The target is a DUF1905 domain-containing protein, or possibly one domain of it. Its binding site lies across several strands and the neighboring loops and helical residues, with an aromatic patch bordered by charged side chains.

Target sequence: MDRLHYRITAALWLYQGKAAWHFLTLPKAESDEIRFFSRDKRSAWGSLRVTATIGDTTWNTSLFPDSKLGAYVLPVKAEVRRRENIGAGDMVTVALEIAV

The starting design is a 63-residue minibinder: MSEEEYKKLEKMLKEMEKAIEKKNIDPDLKLIYYILKEHLENGEDDDEEYPKVIEELYKIINQ

A model of the two together, with the target as the first chain:
Amino acid sequence: MDRLHYRITAALWLYQGKAAWHFLTLPKAESDEIRFFSRDKRSAWGSLRVTATIGDTTWNTSLFPDSKLGAYVLPVKAEVRRRENIGAGDMVTVALEIAV
Amino acid sequence: MSEEEYKKLEKMLKEMEKAIEKKNIDPDLKLIYYILKEHLENGEDDDEEYPKVIEELYKIINQ
Repeated sequence: MDRLHYRITAALWLYQGKAAWHFLTLPKAESDEIRFFSRDKRSAWGSLRVTATIGDTTWNTSLFPDSKLGAYVLPVKAEVRRRENIGAGDMVTVALEIAV
Repeated sequence: MSEEEYKKLEKMLKEMEKAIEKKNIDPDLKLIYYILKEHLENGEDDDEEYPKVIEELYKIINQ
């Protein structure tokens, strides 16, 4: 089974609607590569299951396509943010492992 | 979360899905909907904020 591995550093940002959520945006180049190799693994709406690690915390989540950005975004849930003491505006490094 | 709460949230998500199919919904709201749907379907969360976010999104989409 092939696996893609990425190490991305990006700013954690807050979507400022009523349904607030925190995201990391993957760079476009990595997003394009992931999209190319994951054709048979994406959900009907384009999401892709990944294993993510920030610091000492590893969890399962998905990459979601953001059509406005032309890139994948990674949601970062409150438990992870609390454990790693990160918030909006912080530069965060995430390791991604993706089965393709 | 309780089984009754889970079923309530699941029903709200299914109703939102129907509304999304009928309307032009803001892409940002659709993105949040899919995140919440996958979270609930996978049972992947210690985060108590999800029921609150689901309820707020439901109000927005069904107005």

The binder meets the site mainly through its second helix, with help from the following loop and third helix. All structures and binding outcomes here are computed, not measured. Each round mutates the running best, and its mutations are carried forward only if the variant scores above that design.

## Round 1: Asp28Ser

Binder Asp28, early in helix 2, rests against target Tyr15 and forms a salt bridge with target Lys68, but lies near the like charge of target Asp66. The serine variant scores about level with the starting design, which remains the running best. Serine keeps the Tyr15 contact and hydrogen-bonds to Lys68, so giving up an attraction and a repulsion together may roughly cancel out.

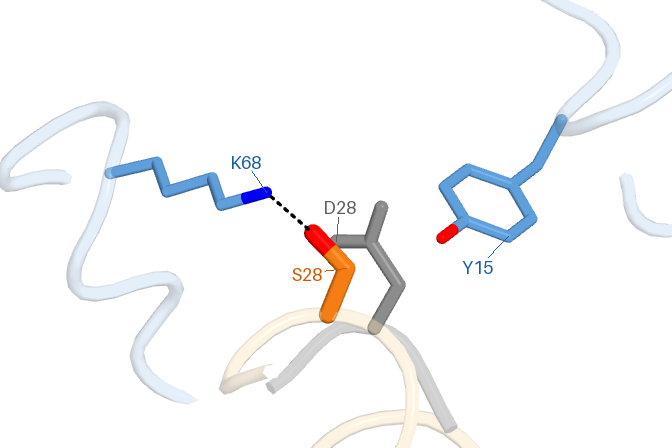
Asp28Ser beside target Tyr15 and Lys68, with the old side chain gray, the new one orange and target residues blue. The close-ups each come from a single predicted structure, whose polar contacts are dashed; the discussion ignores those that don't recur across predictions.

## Round 2: Tyr34Leu + Lys37Ile

On helix 2, binder Tyr34 and Lys37 both lean on target Trp45, and Tyr34 also meets target Phe64. Computed binding goes down. The variant cannot be placed reliably on the target, so its contacts are unknown. The shorter, branched replacements may cover Trp45 less well.

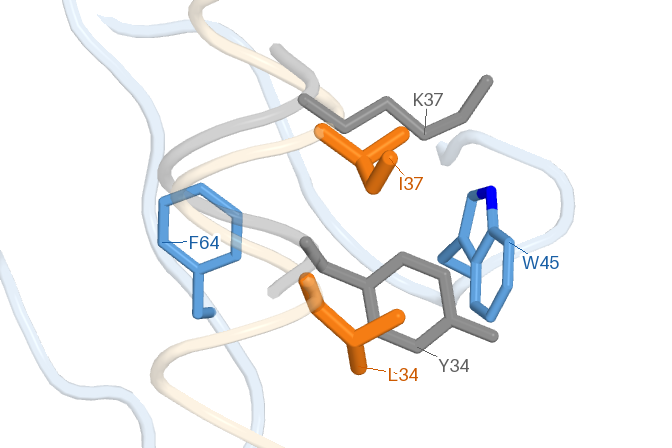
Tyr34Leu + Lys37Ile with target Trp45 and Phe64.

## Round 3: Leu31Gly

Binder Leu31 reaches from helix 2 to the hydrophobic target residues Phe64 and Val73. With glycine, the design is predicted to bind worse. No dependable bound structure emerges, but removing the side chain probably leaves a gap, and glycine also tends to loosen helices.

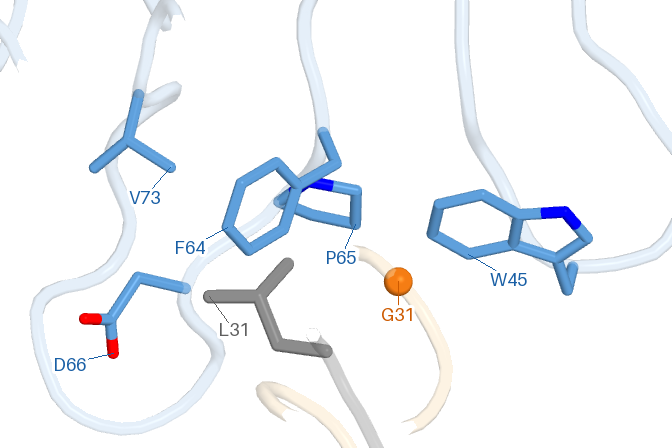
Leu31Gly near target Trp45, Phe64, Asp66 and Val73.

## Round 4: Leu36Asn

Binder Leu36, in helix 2, makes no consistent contact with the target. The asparagine variant scores above the starting design and becomes the running best. Asn36 only grazes target Trp21, while binder Leu31 gains target Phe23 and binder Glu49 gains Trp21. The benefit may come from a shift in how the binder sits, since the new residue's own contact explains little.

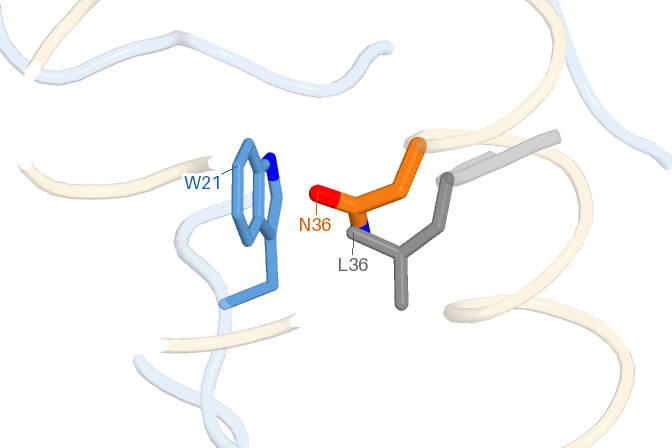
Leu36Asn next to target Trp21.

## Round 5: Ile32Pro + Glu44Gln

Binder Ile32, in helix 2, lies against target Tyr15 and Ala19, and binder Glu44, in the loop, forms a salt bridge with target Arg49. The pair scores far below the running best, and its binding geometry is uncertain. Proline likely distorts the main contact helix, and neutral glutamine cannot form the salt bridge; either or both could be responsible.

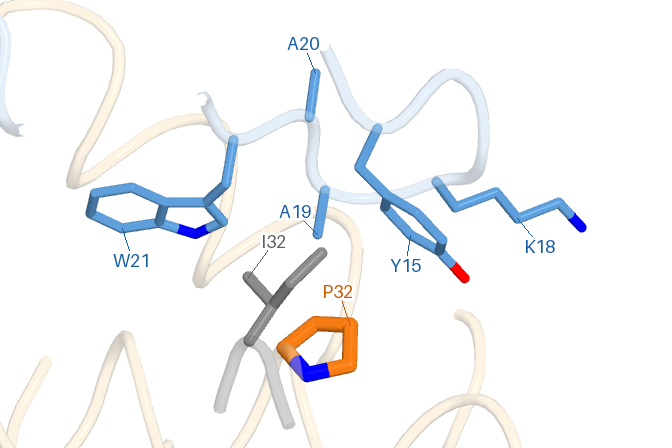
Ile32Pro among target Tyr15, Lys18, Ala19 and Trp21.

## Round 6: Ile32Glu + Ile35Val

Binder Ile32 touches target Tyr15 and Ala19. One turn along, Ile35 nestles among target Trp21, Phe23, Phe64 and Pro75. This variant is predicted to bind worse. Glu32 hydrogen-bonds to Tyr15 and to the backbone of target Lys18 and Ala19, while Val35 no longer reaches Phe23 or Pro75. The new polar bonds may not repay the thinner packing and the cost of partly burying a charge.

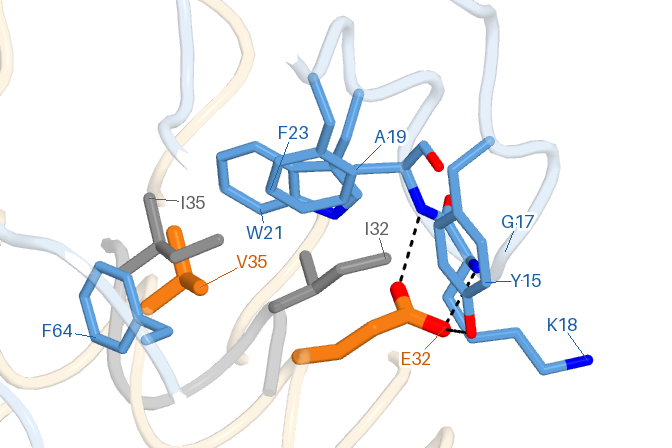
Ile32Glu + Ile35Val with target Tyr15, Lys18, Ala19, Trp21, Phe23 and Phe64.

## Round 7: Glu44Gln + Glu56Trp

Binder Glu44 pairs with target Arg49, whereas binder Glu56, on helix 3, only brushes target Lys18 and Ala19. Together the mutations send computed binding down. Gln44 has no lasting target contact, and Trp56 settles against Ala19. The missing salt bridge is a plausible cause, though this round does not isolate it.

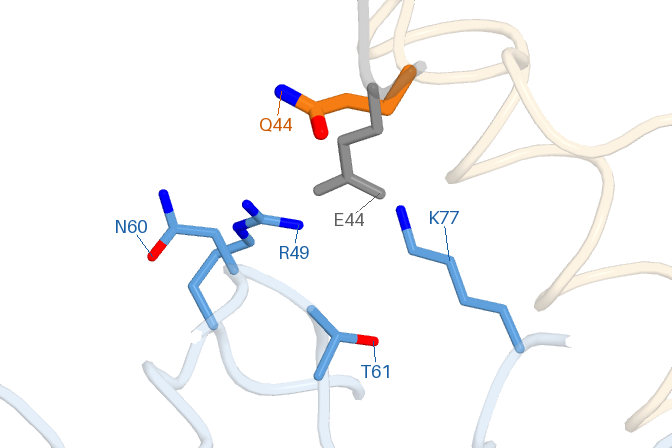
Glu44Gln near target Arg49, Asn60, Thr61 and Lys77.

## Round 8: Leu31Phe + Glu56Met

In the running best, binder Leu31 contacts target Phe23 and Phe64, and binder Glu56 skims target Lys18 and Ala19. Computed binding goes down sharply. Phe31 keeps both aromatic neighbors and adds target Val73, Met56 meets Lys18, and binder Tyr50 loses target Lys77. These contacts do not explain so large a drop, although a rigid ring may fit poorly at position 31.

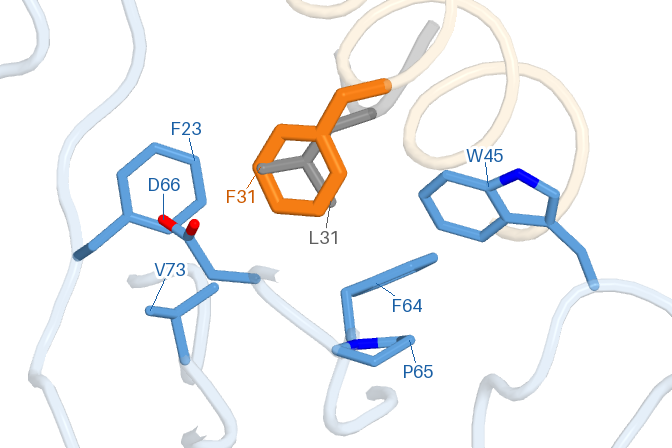
Leu31Phe among target Phe23, Trp45, Phe64 and Val73.

## Round 9: Leu31Arg + Asn42Tyr + Glu44Lys

Binder Leu31 sits against target Phe23 and Phe64. Binder Asn42, at the end of helix 2, just reaches target Arg49, the salt-bridge partner of binder Glu44. The variant scores above the running best, and all three mutations are carried forward.

Arg31 lies along target Phe64 and Val73, hydrogen-bonds to the backbone of target Pro65 and forms a salt bridge with target Asp66. Tyr42 hydrogen-bonds to Arg49 and the backbone of target Thr61. Lys44 finds no stable partner, and binder Glu41 pairs with Arg49 instead. Arginine's greasy stem and charged tip seem suited to a hydrophobic patch beside an acid, but the gain belongs to the set as a whole.

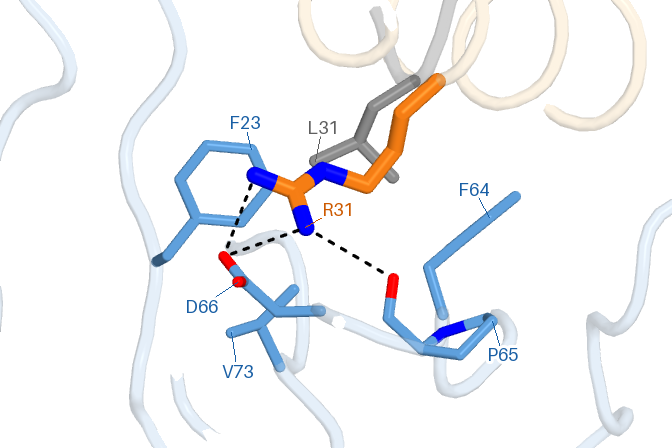
Leu31Arg with target Phe23, Phe64, Pro65, Asp66 and Val73.

## Round 10: Ile32Tyr

Binder Ile32 still contacts target Tyr15 and Ala19. With tyrosine there, the design scores below the running best. The ring meets target Tyr15, Trp21 and Phe23, but neighboring binder Arg31 loses its hold on target Pro65 and Val73, and binder Asp28 leaves Tyr15. The extra bulk appears to displace its neighbors.

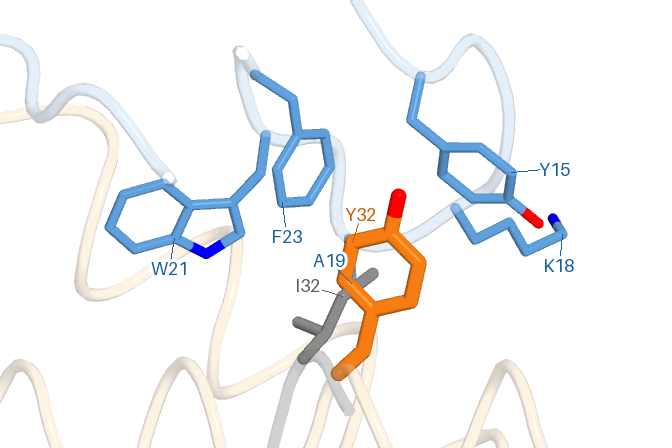
Ile32Tyr among target Tyr15, Ala19, Trp21 and Phe23.

## Round 11: Asp45Ala

In the binder's loop, Asp45 forms a salt bridge with target Lys77 while sitting near the negative target Glu79. Computed binding is essentially unchanged, so the mutation is not kept. Ala45 makes no regular contact, and binder Asp46 takes over both the attraction and the repulsion, which may explain the tie.

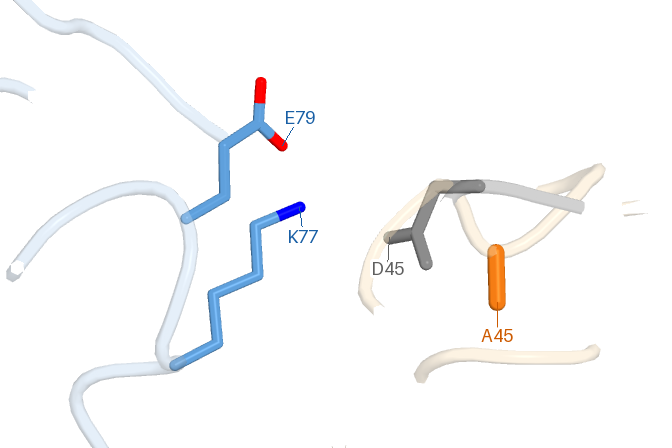
Asp45Ala near target Lys77 and Glu79.

## Round 12: Ile35Phe

Binder Ile35 occupies the hydrophobic cluster of target Trp21, Phe23, Phe64 and Pro75. The phenylalanine variant is predicted to bind far worse. Phe35 misses Phe23, binder Arg31 loses its hydrogen bond to target Pro65, and binder Asn36 parts from Trp21. Both side chains are hydrophobic, so size and shape are the likely problem.

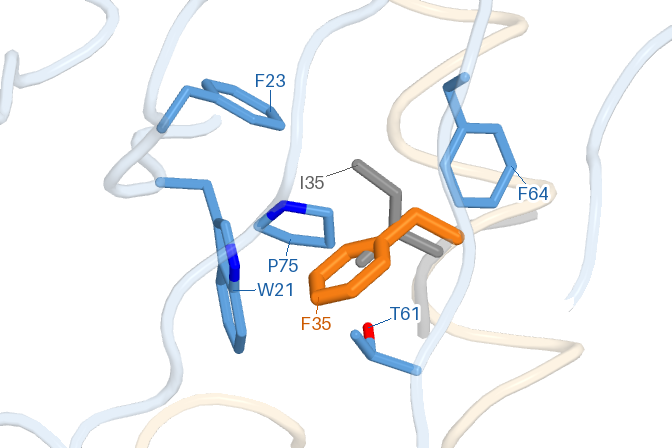
Ile35Phe among target Trp21, Phe23, Phe64 and Pro75.

## Round 13: Asp45Trp

Binder Asp45 again starts out paired with target Lys77 and close to target Glu79. With tryptophan, computed binding goes down. Trp45 makes only glancing contact with Glu79. Since alanine gives up the same salt bridge at no apparent cost, the likelier trouble is a large ring with little to pack against.

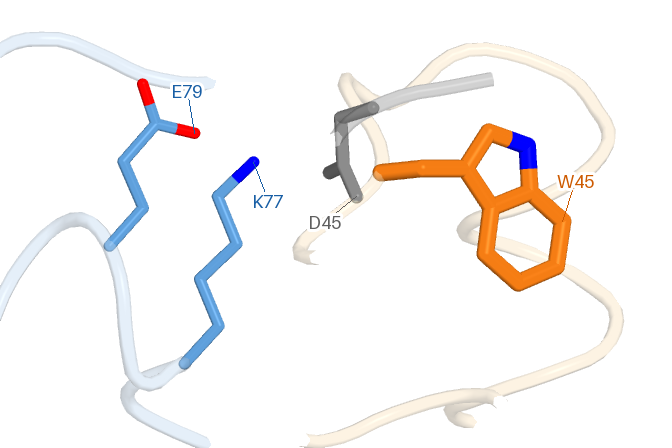
Asp45Trp beside target Lys77 and Glu79.

## Round 14: Lys44Glu

Binder Lys44 has no persistent target contact, and this mutation restores the starting residue. The variant is predicted to bind better and becomes the running best. Glu44 takes back the salt bridge with target Arg49 from binder Glu41 and touches target Asn60, while binder Glu38 also pairs with Arg49. An acid probably suits this positive part of the target better than a base does.

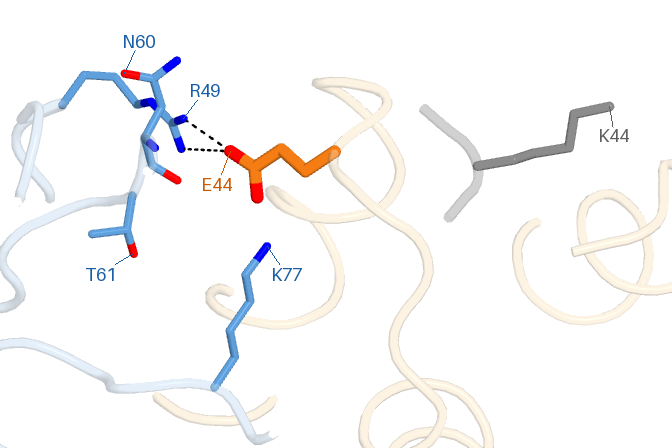
Lys44Glu, with the old binder laid onto the new pose, near target Arg49, Asn60, Thr61 and Lys77.

## Round 15: Tyr42Asn + Asp45Ala

Binder Tyr42 now rests on target Arg49, and binder Asp45 lies near target Glu79 without its earlier salt bridge. Computed binding goes up, and both mutations are carried forward. Asn42 hardly reaches Arg49 and Ala45 has no regular partner, but binder His39 gains a hydrogen bond to target Thr61, and the backbone of binder Glu44 gains one to target Lys77. Less bulk and less repulsion may let the loop settle. Asp45Ala alone ties in round 11, but on a different background, so the credit cannot be assigned.

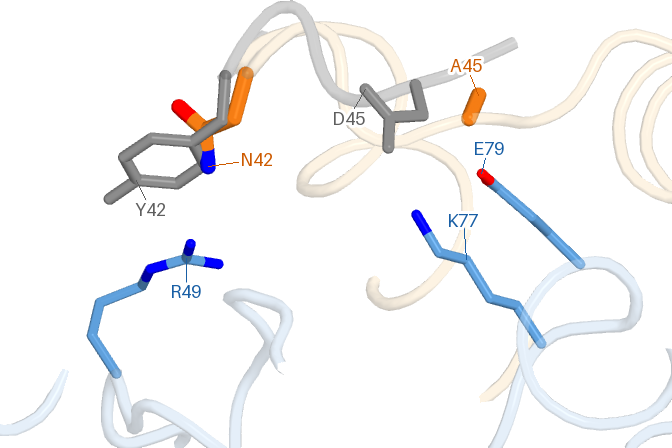
Tyr42Asn + Asp45Ala with target Arg49, Lys77 and Glu79.

## Round 16: Asp28Trp + Glu44Tyr + Glu49Val

Binder Asp28 touches target Tyr15, and binder Glu44 engages target Arg49, Asn60 and Lys77. Binder Glu49, on helix 3, contacts target Trp21 and Ala78 and forms a salt bridge with target Arg81. The combination scores far below the running best and yields no trustworthy placement. Losing the acids behind both salt bridges could contribute, as could crowding by Trp28.

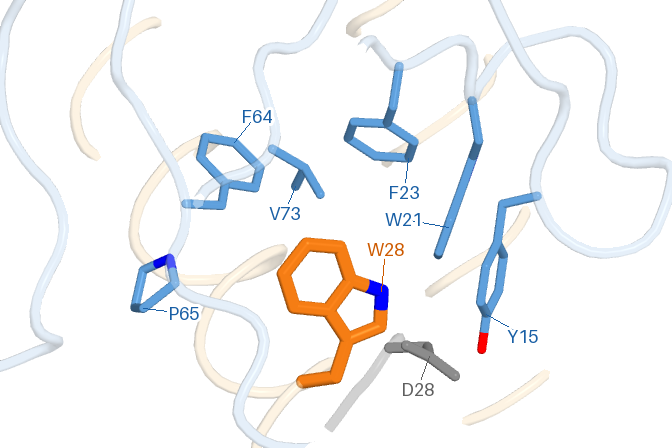
Asp28Trp near target Tyr15, Trp21, Phe23 and Phe64.

## Round 17: Arg31Ala

Binder Arg31 lies against target Phe23 and Phe64, hydrogen-bonds to the backbone of target Pro65 and pairs with target Asp66. The alanine variant is predicted to bind worse. Ala31 keeps none of these contacts. This single change supports a contribution from arginine, without separating its packing from its charge.

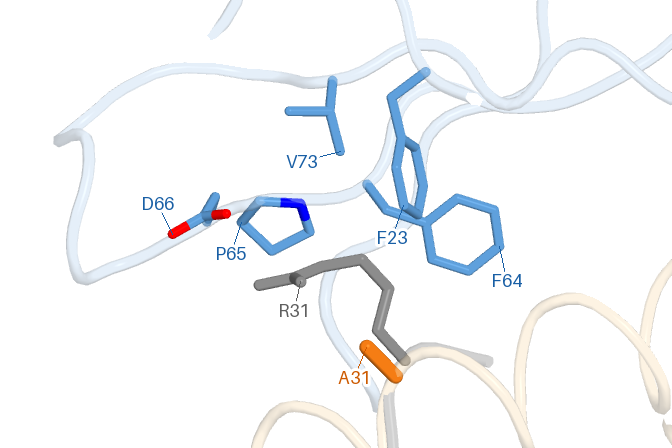
Arg31Ala with target Phe23, Phe64, Pro65 and Asp66.

## Round 18: Glu56Phe

Binder Glu56, on helix 3, makes only faint contact with target Ala19. The variant scores about the same as the running best and is not kept. Phe56 lies against target Lys18 and Ala19, but binder Arg31 loses target Phe23 and binder Glu38 loses target Trp45. The gains and losses may offset each other.

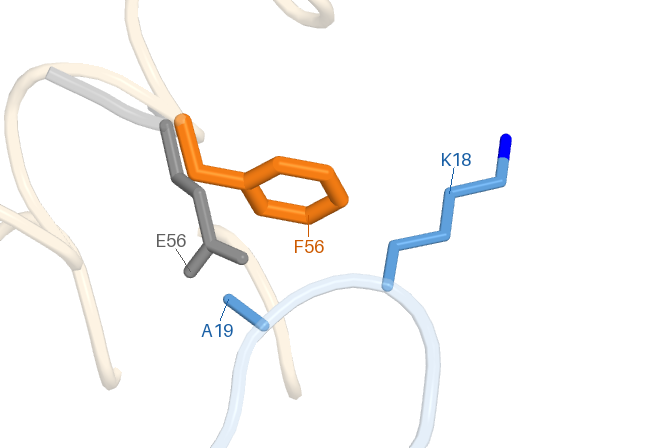
Glu56Phe beside target Lys18 and Ala19.

## The overall best

The best design is the one from round 15: MSEEEYKKLEKMLKEMEKAIEKKNIDPDLKRIYYINKEHLENGEADDEEYPKVIEELYKIINQ

It differs from the starting design by Leu31Arg + Leu36Asn + Asp45Ala, scores far above it, and has a confidently predicted interface.

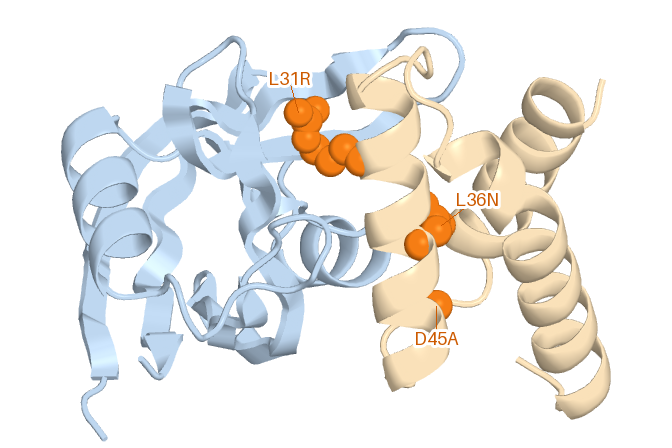
The whole final complex, with the target pale blue, the binder pale orange and the side chains that differ from the start as orange spheres.

## What the target wants

The predictions favor a helix that presents isoleucines at binder positions 32 and 35 to the patch around target Tyr15, Trp21, Phe23 and Phe64. At binder position 31 they favor arginine, which spans hydrophobic surface to reach target Asp66, and at 36 they prefer asparagine to leucine.

Around this core they favor acids facing the target's arginines, most clearly binder Glu44 opposite target Arg49. In the final model, binder Glu38, Glu48 and Glu49 also pair with target Arg49, Arg82 and Arg81, respectively, and binder Tyr34 and Tyr50 cover target Trp45 and Trp21, though none of these is tested alone. Binder position 45 can be small, and phenylalanine at 56 brings no net gain.

The predictions argue against aromatic rings at binder positions 32 and 35, glycine or alanine at 31, lysine at 44 and tryptophan at 45. Proline at 32 and phenylalanine at 31 also look unfavorable, but each appears only alongside another mutation.